Our target is a YceI family protein from Bacteroidota. The site is mostly a surface of beta strands, bordered by loops and a short helical stretch.

The target sequence is: MKLSKKLFLILCISLSLGTTSVYAQRYASRNGTVKLSYNAPHGKMETVNRQVNIGLNVETGEFRLTMLMLSFRFQSAYNQEKFNEYFIKNAHFANSTFRGRIVDLNRVNFSKKGEYEVTVTGDLTLRQVTNKVTAKGKFIVGDNTFSGKSVFKVNLMDFNFNIPPTMEKLIEVTFDVDLKKL

We start from this 71-residue helical minibinder: MVKFTEEELELVREYLRVRYGVDLTDEQVQEYAEDLYYIFADDDNGSVEEVLAFIKDDDDYKAAKRELERQ

In silico complex, binder last:
């Protein structure tokens, strides 16, 4: 049936014309915050990186994060040395990334103020080892601002870390960002 | 599919070295530059110049570079 090819082409053109995005925009920050927390034999360890690059495409839900692990600071020189050894095996592997997507983008109305529960999934790369992770969080739509918050756990054994048997293998990651329109 | 010239990638490498004290492989510098592009460049009118502007506007990089130039 030759008519079906012409009808299909007309239908495809009509659909593409009717789906133009009005809000194909990027939001970003160079000052995102990642906090790591875990228990060691001698107490709770906490460290913060406040120089995290984060981008969100509100049309596609694409979410990207890159950070240099050398921006995590400890007060103790010993703890700093151990962190650098465990998380930054050498200078060539100091970059950590996440490349993912908000899987439930329809849960967020980017034009209406409010808090929205979201699920983000993607590839986390630590020490040159890549694994899929899924995290739940809150996406906050404010006055010309978008904010994101999440607390989730990462199993260091999934990234081939060599840590003492008495150290907690599941670290808690606290993520916080205020995004600005680009 | 983002193309950076060798000169542009060398600026990214300098940024990483001066700002963060790290010396990455060519492949890692390329990947870092691409991540900055996808984070900070406009999808519809995005350019490598937006990545270069991001680098040049970093206050800590500017301060470190100024210190080097005083020497």
């Amino acid at each position: 049936m030759k008519l079906s090819k012409k009808l299909f082409l007309i239908l495809c053109i009509s659909l593409s014309l009717g789906t133009t995005s009005v809000y194909a925009q990027r939001y970003a920050s160079r000052n995102g915050t990642v906090k790591l927390s875990y228990n060691a034999p001698h107490g709770k360890m906490e460290t913060v990186n406040r120089q995290v690059n984060i981008g969100l495409n509100v049309e596609t839900g694409e979410f990207r994060l890159t950070m240099l692990m050398l921006s995590f600071r400890f007060q103790s020189a010993y703890n700093q040395e151990k962190f650098n050894e465990y998380f930054i095996k050498n200078a060539h592997f100091a970059n950590s990334t996440f490349r993912g997507r908000i899987v439930d983008l329809n849960r967020v109305n980017f034009s209406k103020k409010g808090e929205y529960e979201v699920t983000v999934t993607g590839d986390l790369t630590l020490r040159q080892v890549t694994n899929k992770v899924t995290a739940k969080g809150k996406f906050i739509v404010g006055d010309n601002t978008f904010s994101g918050k999440s607390v989730f756990k990462v199993n260091l054994m999934d990234f081939n870390f060599n840590i003492p048997p008495t150290m907690e293998k599941l670290i808690e990651v606290t993520f916080d960002v205020d995004l600005k329109k680009l | 599919m983002v193309k950076f010239t060798e000169e542009e990638l060398e600026l990214v490498r300098e940024y990483l070295r001066v700002r963060y004290g790290v010396d990455l492989t060519d492949e890692q510098v390329q990947e870092y530059a691409e991540d900055l592009y996808y984070i900070f460049a406009d999808d519809d009118n995005g350019s490598v110049e937006e990545v270069l502007a991001f680098i040049k506007d970093d206050d800590d990089y500017k301060a470190a570079k100024r210190e080097l130039e005083r020497q």

Every structure and every verdict on binding here is computed, not measured. At the outset, the binder's second helix lays Ile39 and Phe40 on the strands, while its Asp35 and Asp43 pair with target arginines.

Our first mutant, Y32F, leaves predicted affinity about the same. Binder Tyr32, in the second helix, only grazes the target near Asn53, as does phenylalanine, so the hydroxyl seems dispensable in this pose. The binder shifts, and we keep the starting design.

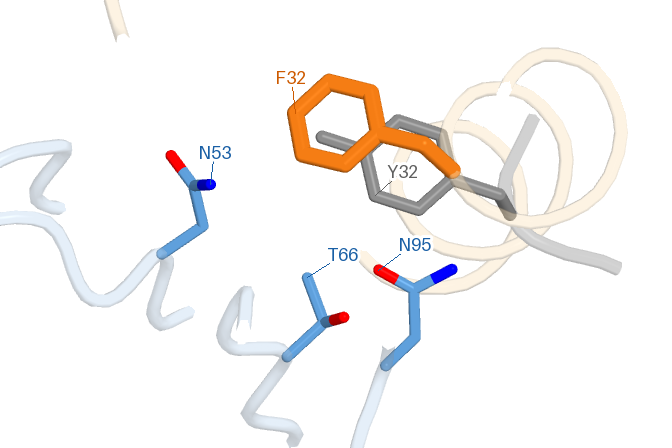
Y32F beside target Asn53, Thr66 and Asn95, with the old side chain gray, the new one orange and target residues blue. In every panel, a dashed line is a polar contact in that particular model; the text goes by what most predictions agree on, which may be fewer bonds.

Next come L16Q and Y20F in the first helix, a large predicted loss. Position 16 still brushes target Leu68, and position 20 still rests against it, so the contacts explain little. Glutamine might weaken the binder's core, but we cannot separate the changes.

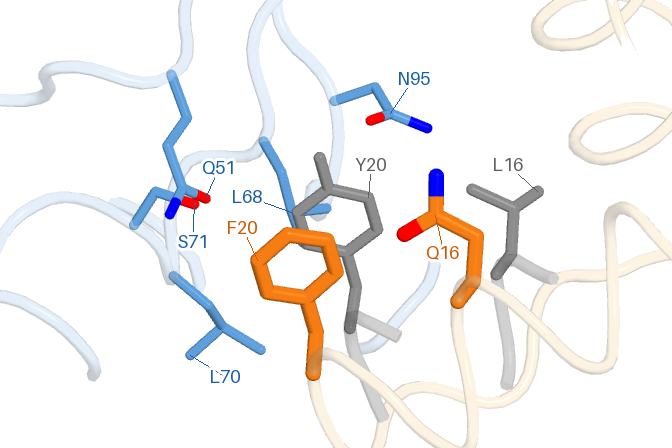
L16Q and Y20F with target Gln51, Leu68 and Asn95.

Combining L24P and F40E gives a much poorer predicted binder. Loop position 24 loses a faint contact with target Ala91. Phe40 covered target Ala28, Ser29, Arg30 and Asn53, whereas glutamate merely brushes Leu182. Losing that ring plausibly hurts, though proline may also distort the loop.

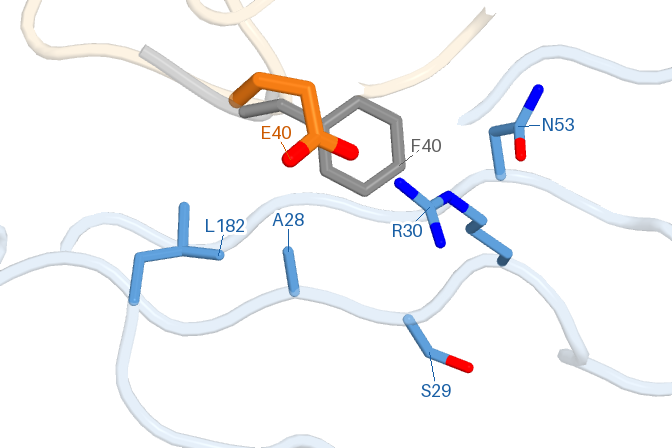
F40E with target Ala28, Ser29, Arg30, Asn53 and Leu182.

F54W, in the third helix, ranks about level and is not kept. Tryptophan preserves phenylalanine's packing and backbone hydrogen bond with target Arg30, and reaches Ala28, Ser29 and Leu182. The pose shifts and bonds elsewhere break, perhaps cancelling the benefit.

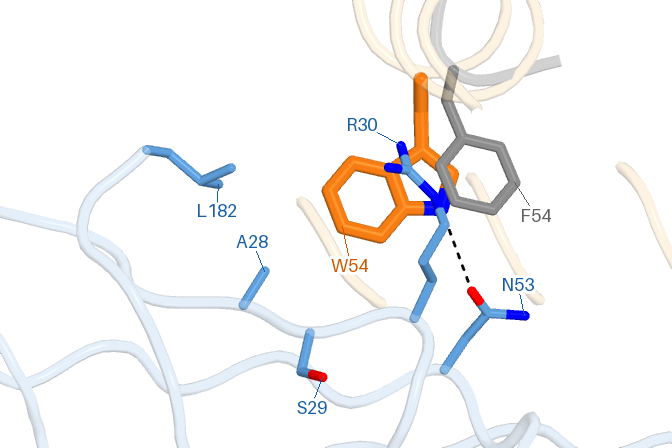
F54W with target Ala28, Ser29, Arg30, Asn53 and Leu182.

With R19D and A41V, predicted affinity is far lower. In the first helix, Arg19 hydrogen-bonded to target Gln51, which the shorter aspartate scarcely reaches. In the loop after the second helix, position 41 loses its backbone bond to target Arg26. Either could be responsible.

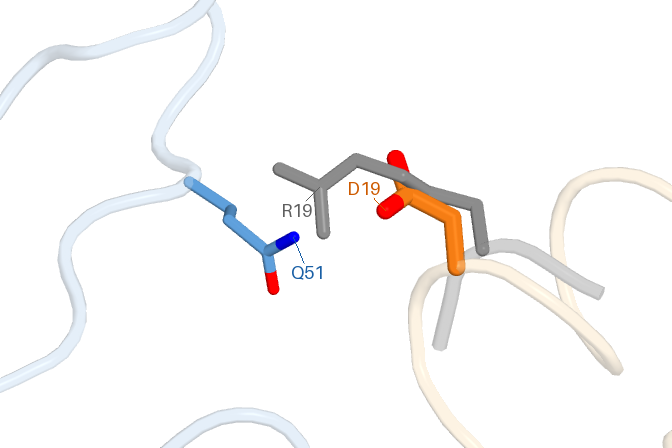
R19D near target Gln51, with the old binder laid onto the new pose.

The mutant carrying Y38D and F54Q ranks worse. Position 38 keeps its backbone bond to target Arg26 but stops packing against Arg64, and Gln54 hardly meets Arg30. Small polar groups probably cover these arginines less well than aromatic rings do.

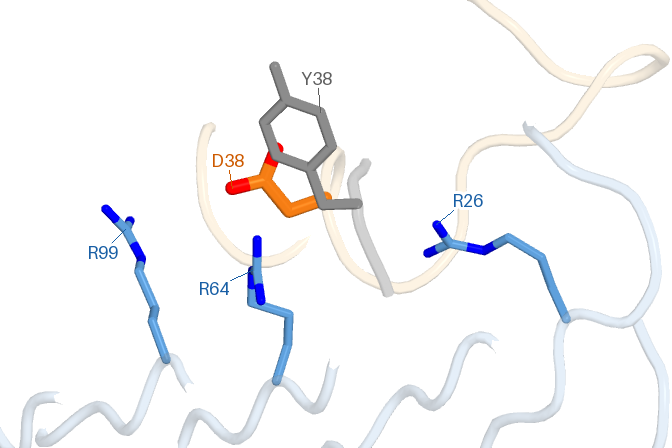
Y38D with target Arg26, Arg64 and Arg99.

N45I is a predicted gain and becomes the best design so far. Neither side chain at this loop position makes steady contact with the target, so the effect is presumably indirect. The binder settles differently: its Arg19 now engages target Arg30 and Asn31, while its Asp35 loses the salt bridge to Arg64.

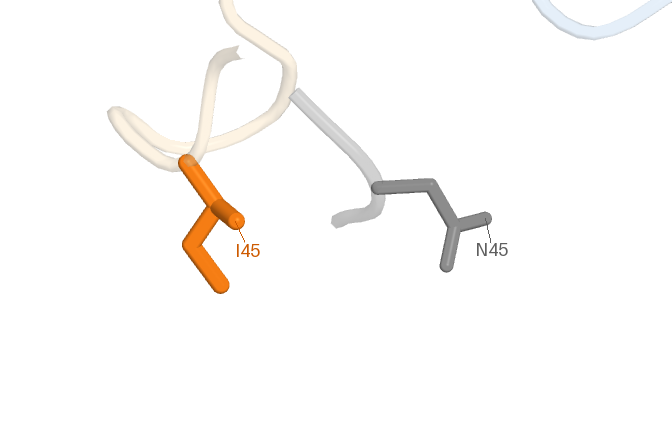
N45I, with the old binder laid onto the new pose and no target residue close enough to draw.

On that background, Y20Q is strongly disfavored by the calculation. Tyrosine lay against target Gln51 and Leu68. Glutamine keeps Gln51 and hydrogen-bonds to Ser71 and Arg73, but leaves Leu68. The new polar bonds apparently cannot replace a ring on a hydrophobic patch.

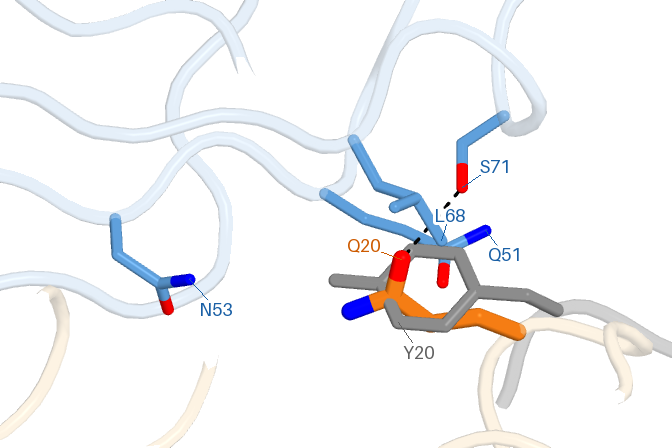
Y20Q with target Gln51, Asn53, Leu68 and Ser71.

Q28F, early in the second helix, ranks far worse. Glutamine hydrogen-bonded to the backbone of target Ala91. Phenylalanine cannot, and leans on Leu68, Ala94 and Asn95 instead. This target loop seems to suit a polar partner better than extra bulk.

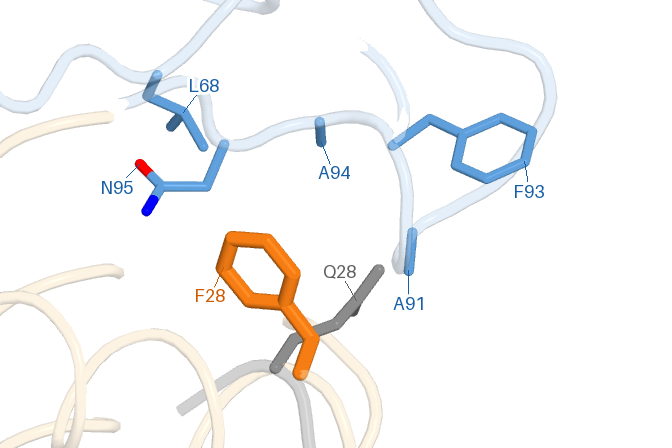
Q28F with target Leu68, Ala91, Ala94 and Asn95.

For I39G, the predicted loss is large. Isoleucine sat against target Ile54, Arg64, Leu65 and Thr66, and with glycine the binder cannot be placed confidently. Removing the side chain likely empties the middle of the interface and may loosen the helix.

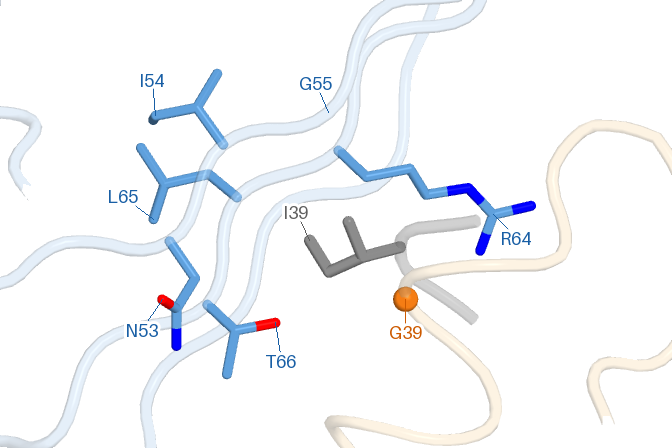
I39G with target Ile54, Arg64, Leu65 and Thr66.

Pairing R19E with D58N makes a far poorer predicted binder. Arg19 engaged target Arg30, Asn31 and Gln51, while glutamate holds none of them, and the pose moves. Loop position 58 still lies against Arg30. The lost arginine is the likelier cause, though it is not tested alone.

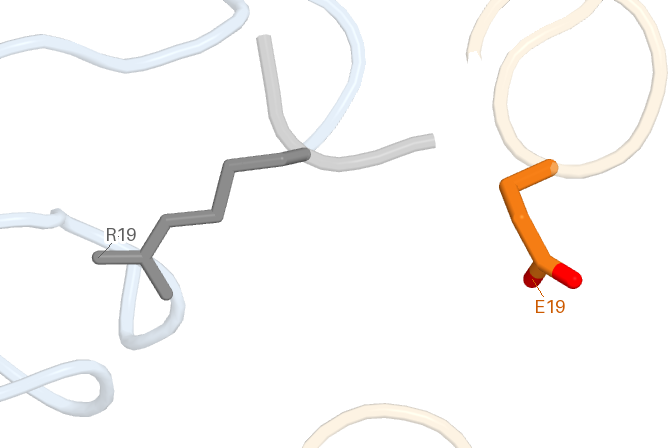
R19E, with the old binder laid onto the new pose and no target residue close enough to draw.

Now Y32F returns, this time alongside Ile45, and predicted affinity is higher, so we keep it. Position 32 gives up a hydrogen bond to target Asn53, but binder Tyr20 forms one, and binder Val22 settles against target Leu68 and Leu70. The same change can evidently matter differently once the pose has moved.

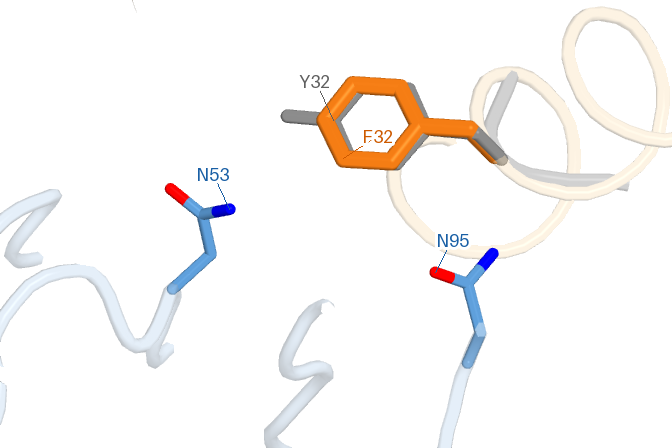
Y32F with target Asn53 and Asn95.

The calculation heavily disfavors F54L. Phenylalanine lay against target Arg30 and Asn53, whereas leucine only skims Arg30 and Leu182. The binder shifts, and its Arg19 loses hydrogen bonds. Since tryptophan was tolerated, this spot probably needs a broad aromatic face.

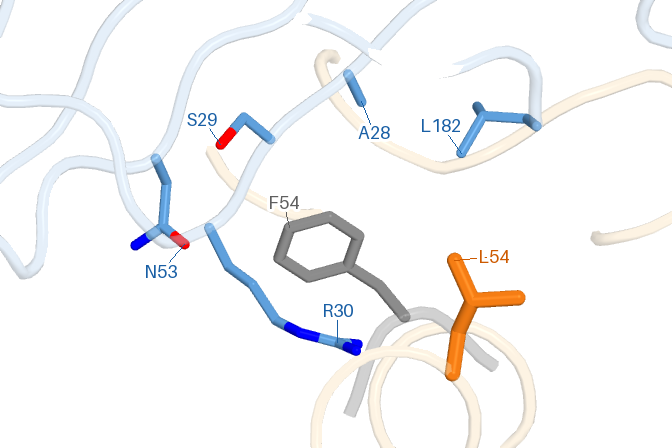
F54L with target Arg30, Asn53 and Leu182.

Together, F40Y and D42E rank much worse. Tyr40 adds hydrogen bonds to target Ser29 and Asn53 but loses the backbone bond to Arg26. In the loop, Asp42 had a salt bridge to Arg26 and a hydrogen bond to Asn57, and glutamate keeps neither. Exact fit may matter more than charge here, though either change could be to blame.

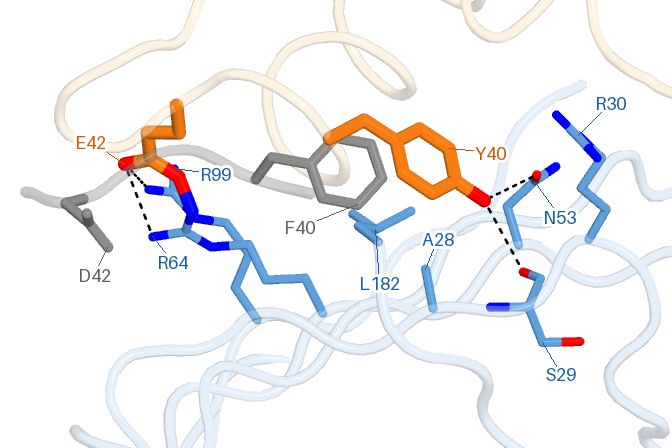
F40Y and D42E with target Ser29, Arg30, Asn53 and Arg64.

D35N with I39L is favored by the calculation, and both are carried forward. Asp35 rested on target Thr66 and Thr97 without a salt bridge, and asparagine adds a hydrogen bond to Thr66. Leu39 keeps Asn53 and Leu65, trading Thr66 for Ile54, Gly55 and Arg64. Binder Glu31 also gains a bond to target Asn95. The helix seems better seated, with the credit belonging to the pair.

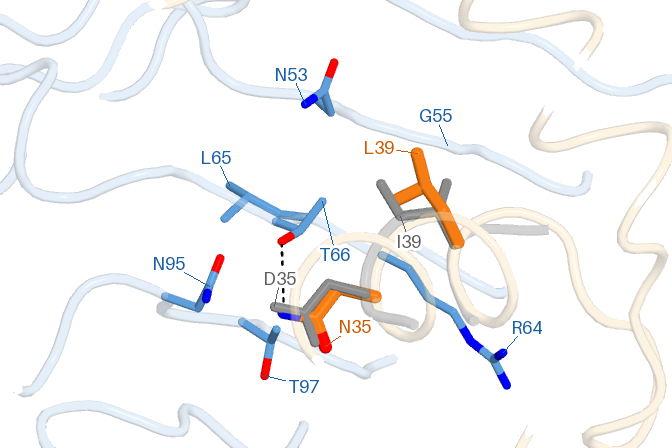
D35N and I39L with target Asn53, Gly55, Arg64, Thr66 and Thr97.

D44W brings a large predicted loss. This loop aspartate formed salt bridges with target Arg64 and Arg99, while tryptophan finds no lasting contact. Binder Asp42 picks up Arg64, but that apparently does not make up for the missing charge.

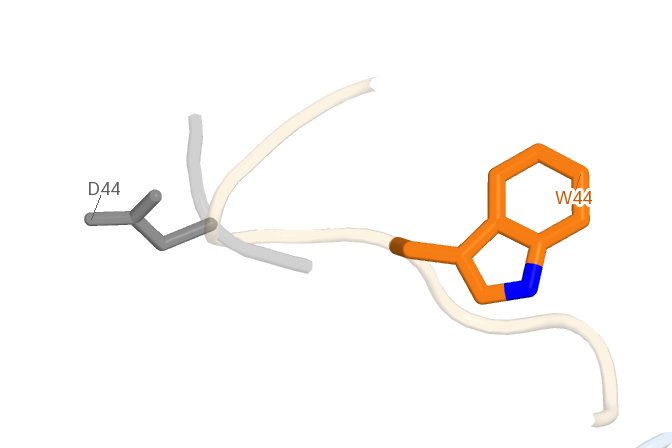
D44W, with the old binder laid onto the new pose and no target residue close enough to draw.

The best design overall therefore carries Y32F, D35N, I39L and N45I. It is a far better predicted binder than the start, with a confidently modelled interface.

Its sequence is: MVKFTEEELELVREYLRVRYGVDLTDEQVQEFAENLYYLFADDDIGSVEEVLAFIKDDDDYKAAKRELERQ

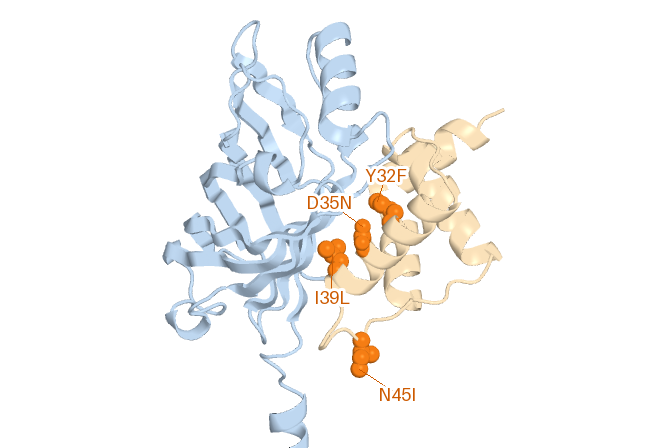
The final complex, target pale blue and binder pale orange, with side chains that differ from the start as orange spheres.

So what does this target want? The predictions favor a hydrophobic center, with binder Leu39 over target Asn53 to Gly55 and Arg64, and Phe40 by Ala28. They favor an aromatic ring at binder position 54 against target Arg30, and Tyr20 against Leu68.

Around these, they favor well-placed polar groups: binder Arg19 toward target Asn31 and Gln51, Gln28 toward the Ala91 backbone, and Asn35 on Thr66. Binder Asp42 and Asp44 answer the target's Arg26, Arg64 and Arg99. The support for positions 19, 35, 40 and 42, and for leucine at 39, comes from paired changes and is less certain. Ile45 is favored without steadily touching the target, and Phe32 only once Ile45 is present.

The predictions advise against stripping the side chain from position 39, giving up the rings at 20 or 54, and putting bulky aromatics in place of Gln28 or Asp44. A new contact tends not to pay here when it costs a well-fitted one.